# Editing a minibinder against a LexA DNA-binding domain

An arginine on one of the target's strands meets a tyrosine and a pair of glutamates from the starting binder, in a site rich in positive charge. The target is a LexA repressor DNA-binding domain-containing protein from Pseudomonadota, and the binder is an 85-residue helical miniprotein. Every structure here, and every verdict on whether an edit helps, harms or leaves binding alone, is computed rather than measured.

Target sequence: MSGTLMMSQKQIAIIRAIMRGNAEGDFVDLDELLKLLPYTTTKQSLQFSIRALIKHGLIEKRPREVRRGRARRVLAPTLLAYRLMGEGIPGT

Starting binder: SKKEDKRLQKEFYKAEEKQEDILLGEPSKKMVKEIKKAIKEVEKLIKKAKKLGSKKAKKLLKEIEDSLANLKANLKETIKILKAQ

Co-folded model of the target and the binder:
């Protein structure tokens, strides 16, 4: 048994962007994340990806915070995500 | 008026908060129903924004229309996922 979870390159990029956070050092909301990714995507596609990551226990929802005049859902990595990324993810 | 513009904005922002949680949920028949309900709510907001016609309402209308497009795209994707199961 390899013991390695199989994640797509897009999933890895999303988790890394969430771990990096925004320019203020805080966890991101979805609109910030959309701008921080190293590849072009749509908001709809990103929402689908975030659903999958939440279902798999890699991303969690945090309380809403007021940002740019609106209450926005904040996204954070889980302990599992830190463990997977901190233990070195093999080059995919 | 300024009061009406602010009320429209608050109503839209509340609708978007509900949408955010709905769109991050597990695909299901319930989720499809909730997205359809959100679409109807946003369509009503579009009508309200057009009736107001102020500069702020016209700017907000663009945001509301983008929200509607996002809801419709998510509805299609959710239905596609459920059909593939």
């Amino acid at each position: 048994m390899s013991g390695t979870l199989m994640m797509s390159q897009k999933q890895i990029a999303i988790i890394r962007a969430i771990m990096r956070g925004n320019a203020e050092g805080d966890f991101v909301d979805l609109d910030e994340l959309l701008k921080l990714l190293p590849y072009t995507t749509t908001k709809q596609s990103l929402q689908f990806s975030i659903r999958a990551l939440i279902k798999h226990g890699l991303i969690e929802k945090r309380p809403r915070e007021v940002r740019r005049g609106r209450a926005r859902r904040v996204l954070a990595p889980t302990l599992l995500a830190y463990r997977l990324m901190g233990e070195g993810i093999p080059g995919t | 008026s300024k009061k009406e513009d602010k009320r429209l904005q608050k109503e839209f922002y509340k609708a978007e908060e509900k949408q955010e949680d709905i769109l991050l949920g597990e695909p299901s028949k319930k989720m499809v129903k909730e997205i359809k309900k959100a679409i109807k709510e946003v369509e009503k907001l579009i009508k309200k924004a057009k009736k107001l016609g102020s500069k702020k309402a016209k700017k907000l209308l663009k945001e509301i229309e983008d929200s509607l497009a996002n809801l419709k795209a998510n509805l299609k994707e959710t239905i596609k996922i459920l059909k593939a199961q």

That arginine is the target's Arg70. The binder's first helix runs past it and the target's loop residues Arg64 and Arg73, while its third helix faces the target's helical Gln44, Gln47, Phe48 and Arg51. All edits are in the binder, and each design is built on and compared with the best design so far.

## 1. L23F

Leu23, in helix 1, rests against the target's Gln47, and its backbone hydrogen-bonds to the target's Arg51. What happens with an aromatic ring here?

Result: The design scores below the start. Phe23 still meets Gln47 but loses the backbone bond, while the binder's Leu24 gains contact with the target's Ile54 and Lys61. The bulkier ring probably shifts this end of the helix.

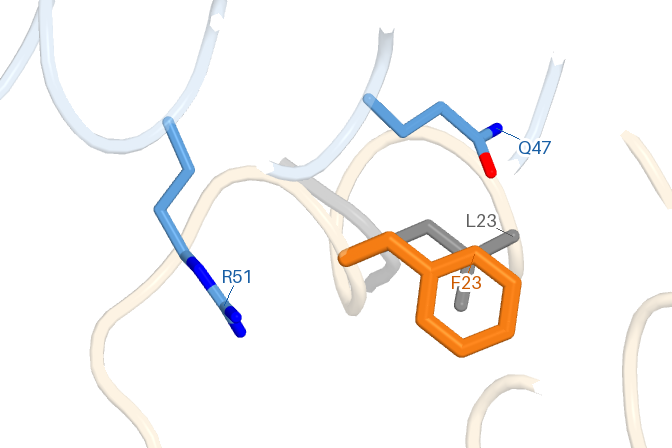
L23F beside the target's Gln47 and Arg51, with the old side chain gray, the new one orange and target residues blue. Each close-up shows one of several predicted models, with close polar atoms joined by dashes; a bond that most other predictions lack is treated as absent in the text.

## 2. E77L

Glu77, in helix 3, lies against the target's Phe48. How does a hydrophobic side chain compare?

Result: The score is about level. Leu77 only grazes the target's Gln44 and does not take up the Phe48 contact, so its hydrophobic surface apparently goes unused.

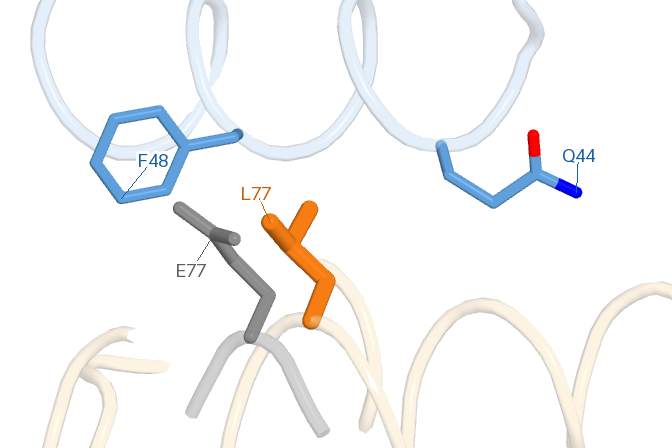
E77L near the target's Gln44 and Phe48.

## 3. D21W

Asp21, in helix 1, forms salt bridges with the target's Arg64 and Arg73. Can tryptophan take its place?

Result: Affinity is expected to fall sharply, and no reliable complex emerges. Lost charge pairing, added bulk or both could be responsible.

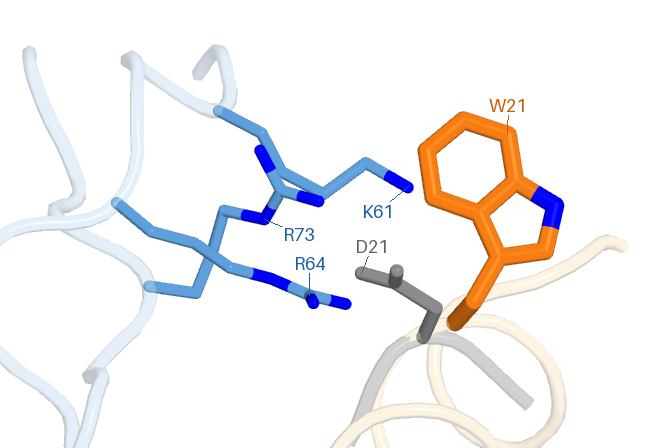
D21W with the target's Lys61, Arg64 and Arg73.

## 4. P27V + K72E

Neither the binder's Pro27, in a loop, nor its Lys72, in helix 3, touches the target consistently. Does changing them matter?

Result: The design scores about the same. Val27 brushes the target's Arg51, Glu72 finds no lasting partner, and the binder's Glu26 loses its salt bridge to the target's Lys55. These look like peripheral positions.

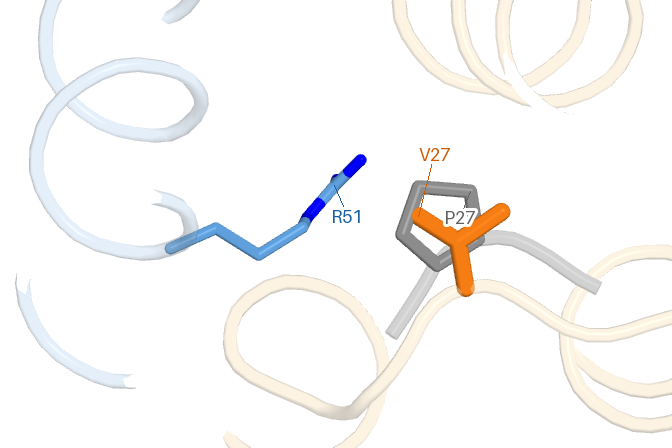
P27V near the target's Arg51.

## 5. E20P

Glu20, in helix 1, pairs with the target's Arg64, leans on its Arg73 and hydrogen-bonds to that residue's backbone. What does proline do here?

Result: The design is far inferior by the score, and its placement on the target is uncertain. Proline cannot make these side-chain bonds and probably distorts the helix too.

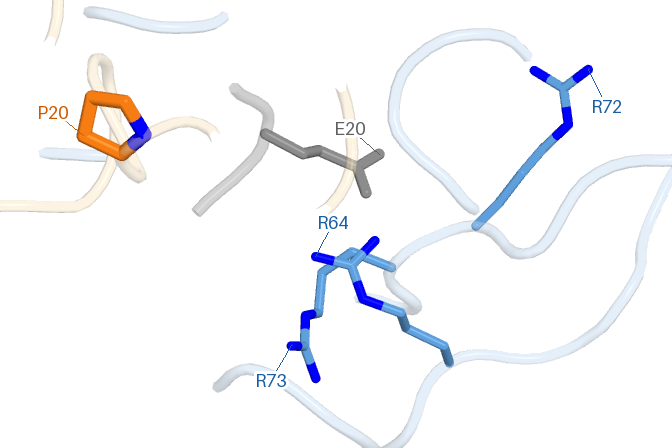
E20P laid onto the earlier design's pose, with the target's Arg64, Arg72 and Arg73.

## 6. D21E

Back at Asp21, between the target's Arg64 and Arg73, what does a longer acid do?

Result: Predicted affinity is essentially unchanged. Glu21 keeps the salt bridges and also reaches the target's Lys61. The added pairing brings no evident gain, perhaps because a longer side chain costs more to hold still.

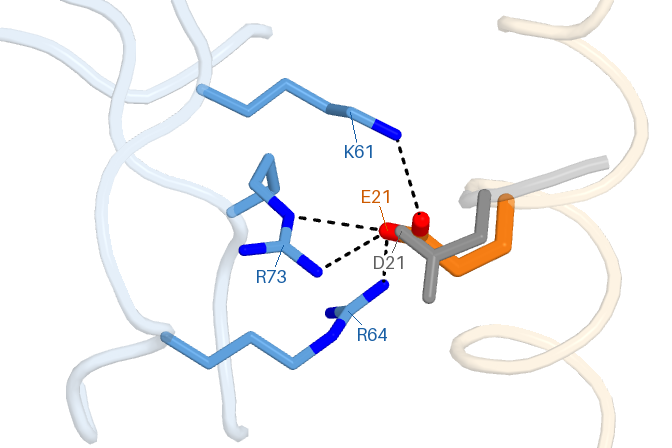
D21E among the target's Lys61, Arg64 and Arg73.

## 7. E77D

Glu77 still rests on the target's Phe48. What if it is shortened by one carbon?

Result: The design scores far above the start and becomes the best design so far. Asp77 hydrogen-bonds to the target's Gln44, the binder's Asn70 bonds to the backbone of that same glutamine, and the binder's Leu24 meets the target's Gln47. The shorter acid seems to let helix 3 settle against the target helix.

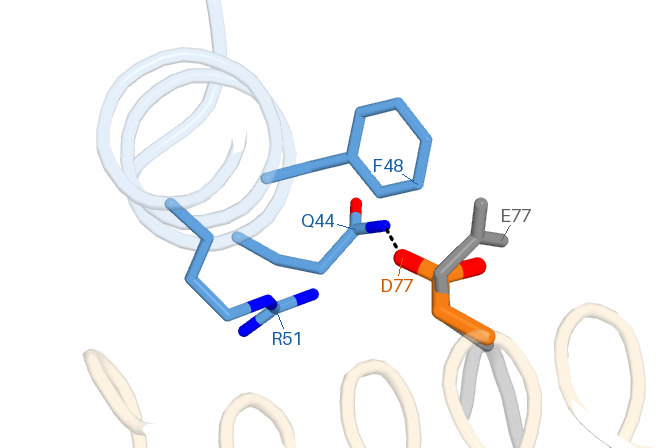
E77D with the target's Gln44, Phe48 and Arg51.

## 8. E16Q

With Asp77 carried forward, consider Glu16 in helix 1, which forms a salt bridge with the target's Arg70. How does a neutral amide of the same size fare?

Result: The edit is expected to reduce affinity greatly. Gln16 still hydrogen-bonds to Arg70, though the binder's Leu24 leaves the target's Gln47. With shape nearly preserved, the missing charge is the likely cause.

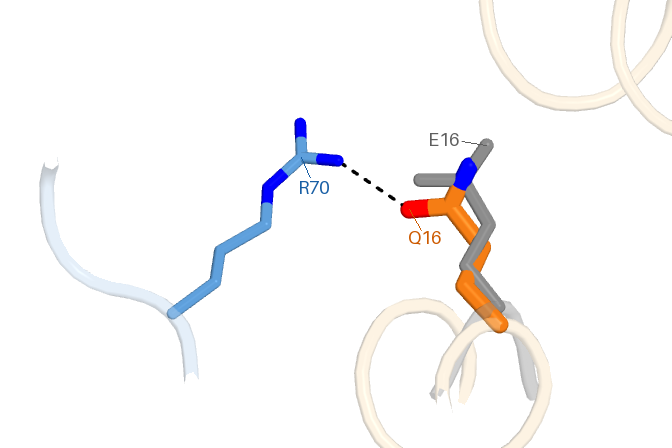
E16Q facing the target's Arg70.

## 9. E26F

Glu26, in the loop after helix 1, pairs with the target's Lys55. What follows from exchanging its charge for a ring?

Result: The score hardly moves. Phe26 lies along Lys55, and the binder's Leu24 again leaves the target's Gln47. Nonpolar contact may substitute for this salt bridge, or the bridge may contribute little.

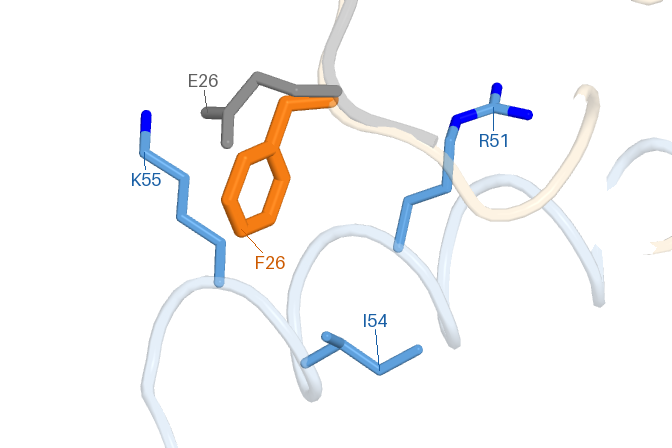
E26F near the target's Arg51, Ile54 and Lys55.

## 10. N74V

Asn74, in helix 3, hydrogen-bonds to the target's Gln47 and Arg51. How does valine do in this spot?

Result: The design is inferior by the score. Val74 touches the target's Gln44 but cannot make those bonds. That loss probably outweighs a new hydrogen bond between the binder's Tyr13 and the target's Arg70.

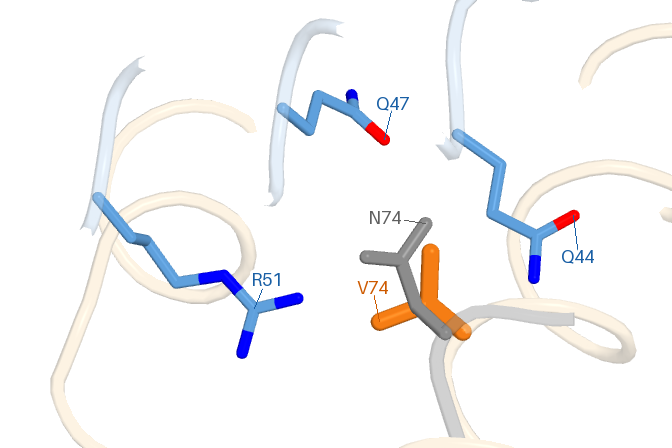
N74V with the target's Gln44, Gln47 and Arg51.

## 11. E20Y

Glu20 engages the target's Arg64 and the backbone of its Arg73. What about tyrosine, which can also hydrogen-bond?

Result: The design falls far below the best design so far, with no dependable binding arrangement. The rigid ring is probably too large to fit so near the target's backbone.

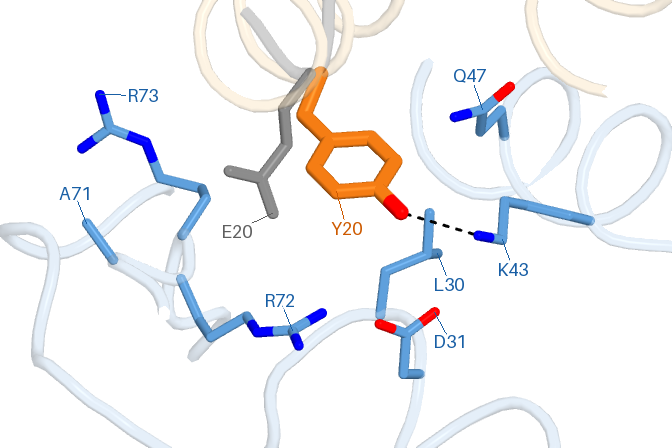
E20Y with the target's Leu30, Asp31, Lys43, Gln47, Ala71, Arg72 and Arg73.

## 12. D77S

Asp77 hydrogen-bonds to the target's Gln44. What happens with a still smaller polar residue?

Result: A large drop in affinity is expected. Ser77 makes no stable contact, and the contacts that the binder's Asn70 and Leu24 gained with Asp77 vanish. Set beside glutamate and leucine, this suggests that the position needs both the right reach and a good hydrogen-bond acceptor.

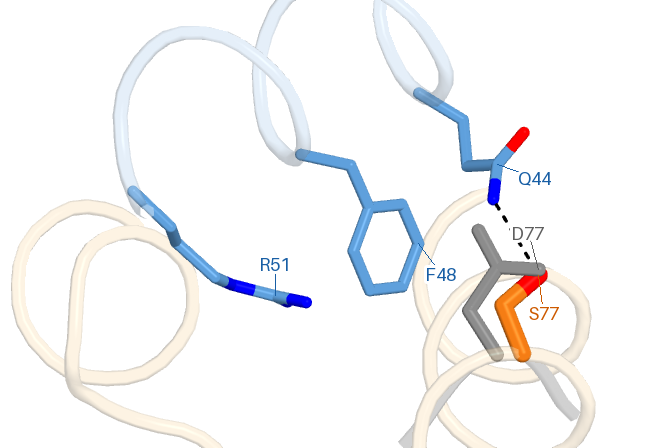
D77S near the target's Gln44, Phe48 and Arg51.

## 13. M31Q

Met31, in helix 2, lies against the target's Arg51. How does a polar side chain of similar length compare?

Result: It is much inferior by the score. Gln31 only skims Arg51, and the binder's Leu23 loses its hold on the target's Gln47 and Arg51. New hydrogen bonds from the binder's Tyr13 and Thr78 do not compensate. Methionine may support the arginine's hydrocarbon stem, positioning it for the Leu23 backbone.

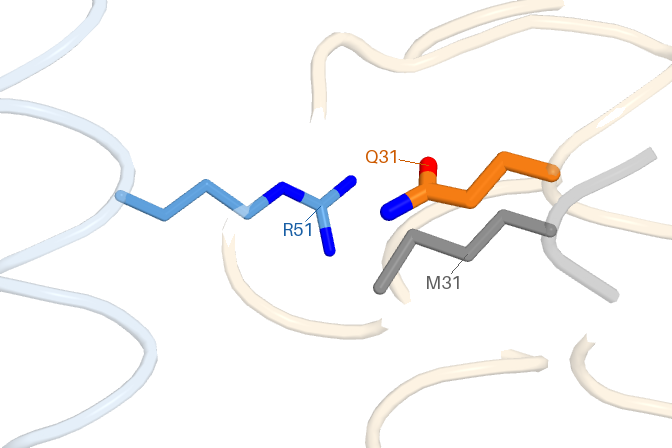
M31Q beside the target's Arg51.

## 14. E20Q

Glu20 has a salt bridge to the target's Arg64 and a hydrogen bond to the backbone of its Arg73. What does the matching amide do?

Result: The edit is expected to enhance affinity and is carried forward. Gln20 bonds to the backbone of the target's Ala71 and Arg73 and rests against its Arg72. The binder's Glu16 now pairs with Arg72 as well, although its Glu17 loses a backbone bond to Arg64. An amide both donates and accepts hydrogen bonds, which plausibly suits an exposed stretch of backbone.

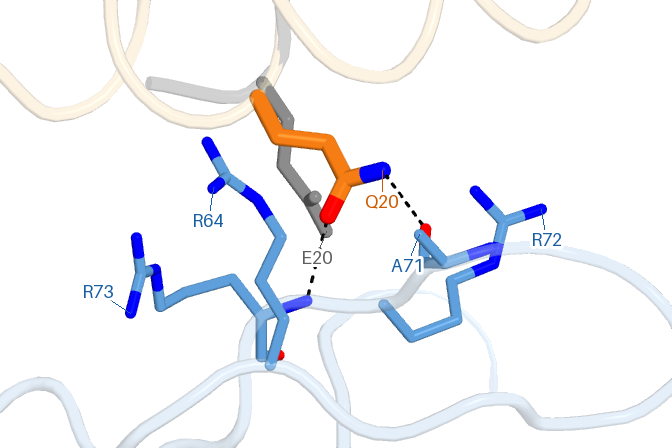
E20Q with the target's Arg64, Ala71, Arg72 and Arg73.

## 15. F12Y + G25E

Phe12, in helix 1, grazes the target's Arg70, and Gly25, in the loop, grazes its Arg51. What comes of adding a hydroxyl to one and an acid to the other?

Result: The pair scores above the best design so far, and both edits stay. The new residues remain marginal, while the binder's Asp77 gains contact with the target's Phe48 and its Leu24 leaves the target's Gln47. The contacts do not clearly explain the gain, and neither edit can be credited alone.

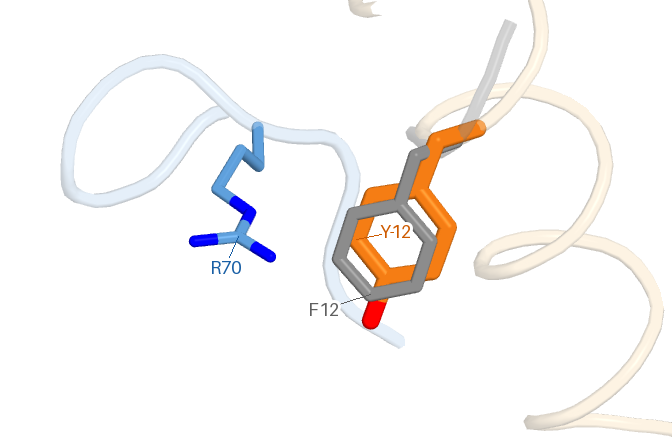
F12Y near the target's Arg70.

## 16. E16A

Glu16 now forms salt bridges with the target's Arg70 and Arg72. What if it is trimmed to alanine?

Result: The score is far lower, and the complex cannot be modelled with confidence. As with glutamine, removing the charge seems to cost the binder an anchor.

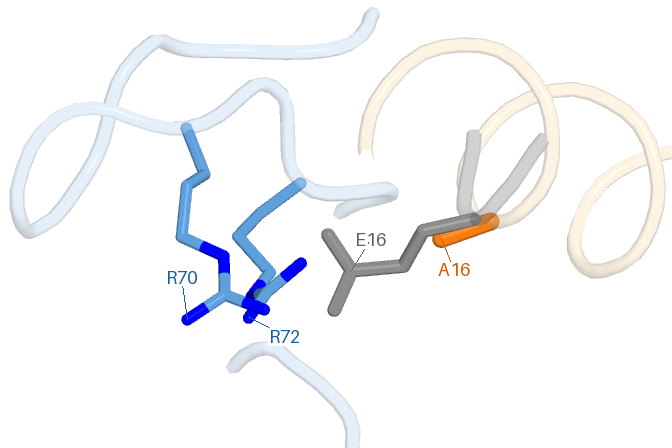
E16A laid onto the earlier design's pose, with the target's Arg70 and Arg72.

## 17. Q20E + E25Q

Gln20 bonds to the backbone of the target's Ala71 and Arg73, while Glu25 brushes its Arg51. What if acid and amide trade places?

Result: The design scores about level, so neither edit is kept. Glu20 recovers the Arg64 salt bridge but lacks the Ala71 bond, and Gln25 stays marginal. The binder's Glu17 regains its backbone bond to Arg64, while its Glu16 comes near the target's like-charged Asp31. These changes may offset one another, so glutamine's advantage at position 20 could depend on context.

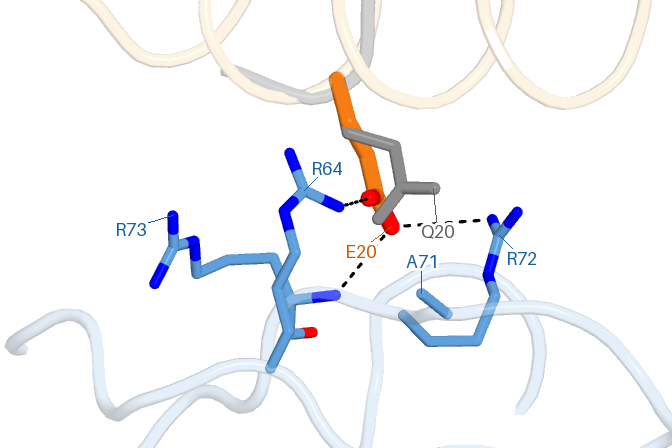
Q20E with the target's Arg64, Ala71, Arg72 and Arg73.

## What this target wants from a binder

The best design overall is design 15, carrying F12Y + E20Q + G25E + E77D. It scores far above the start, and its interface is predicted with confidence.

Final binder: SKKEDKRLQKEYYKAEEKQQDILLEEPSKKMVKEIKKAIKEVEKLIKKAKKLGSKKAKKLLKEIEDSLANLKANLKDTIKILKAQ

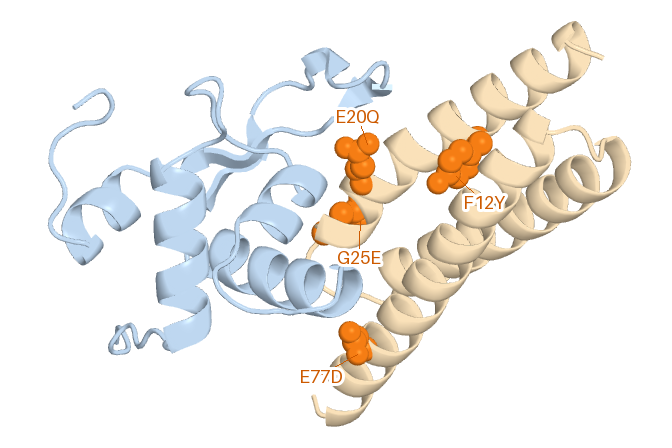
The final complex, with the target pale blue, the binder pale orange and side chains that differ from the start as orange spheres.

On the binder's first helix, the predictions favor glutamate at 16 for the target's Arg70 and Arg72, and either acid at 21 for its Arg64 and Arg73. Between them, position 20 wants a slender polar side chain that bonds to the target's backbone: glutamine, with glutamate a workable alternative.

Against the target's helix, they favor the binder's Leu23 and Met31 around Arg51, its Asn74 bonding to Gln47 and Arg51, and its Asp77 at just the length to meet Gln44. Tyr12 and Glu25 help as a pair, while binder positions 26, 27 and 72 tolerate the edits tried.

The predictions argue against neutralizing position 16, placing aromatic rings at 20, 21 or 23, putting proline at 20, making 31 polar, making 74 nonpolar, or shrinking 77 to serine. Even on this positive surface, an extra salt bridge does not guarantee a better design: each charge needs the right place and reach.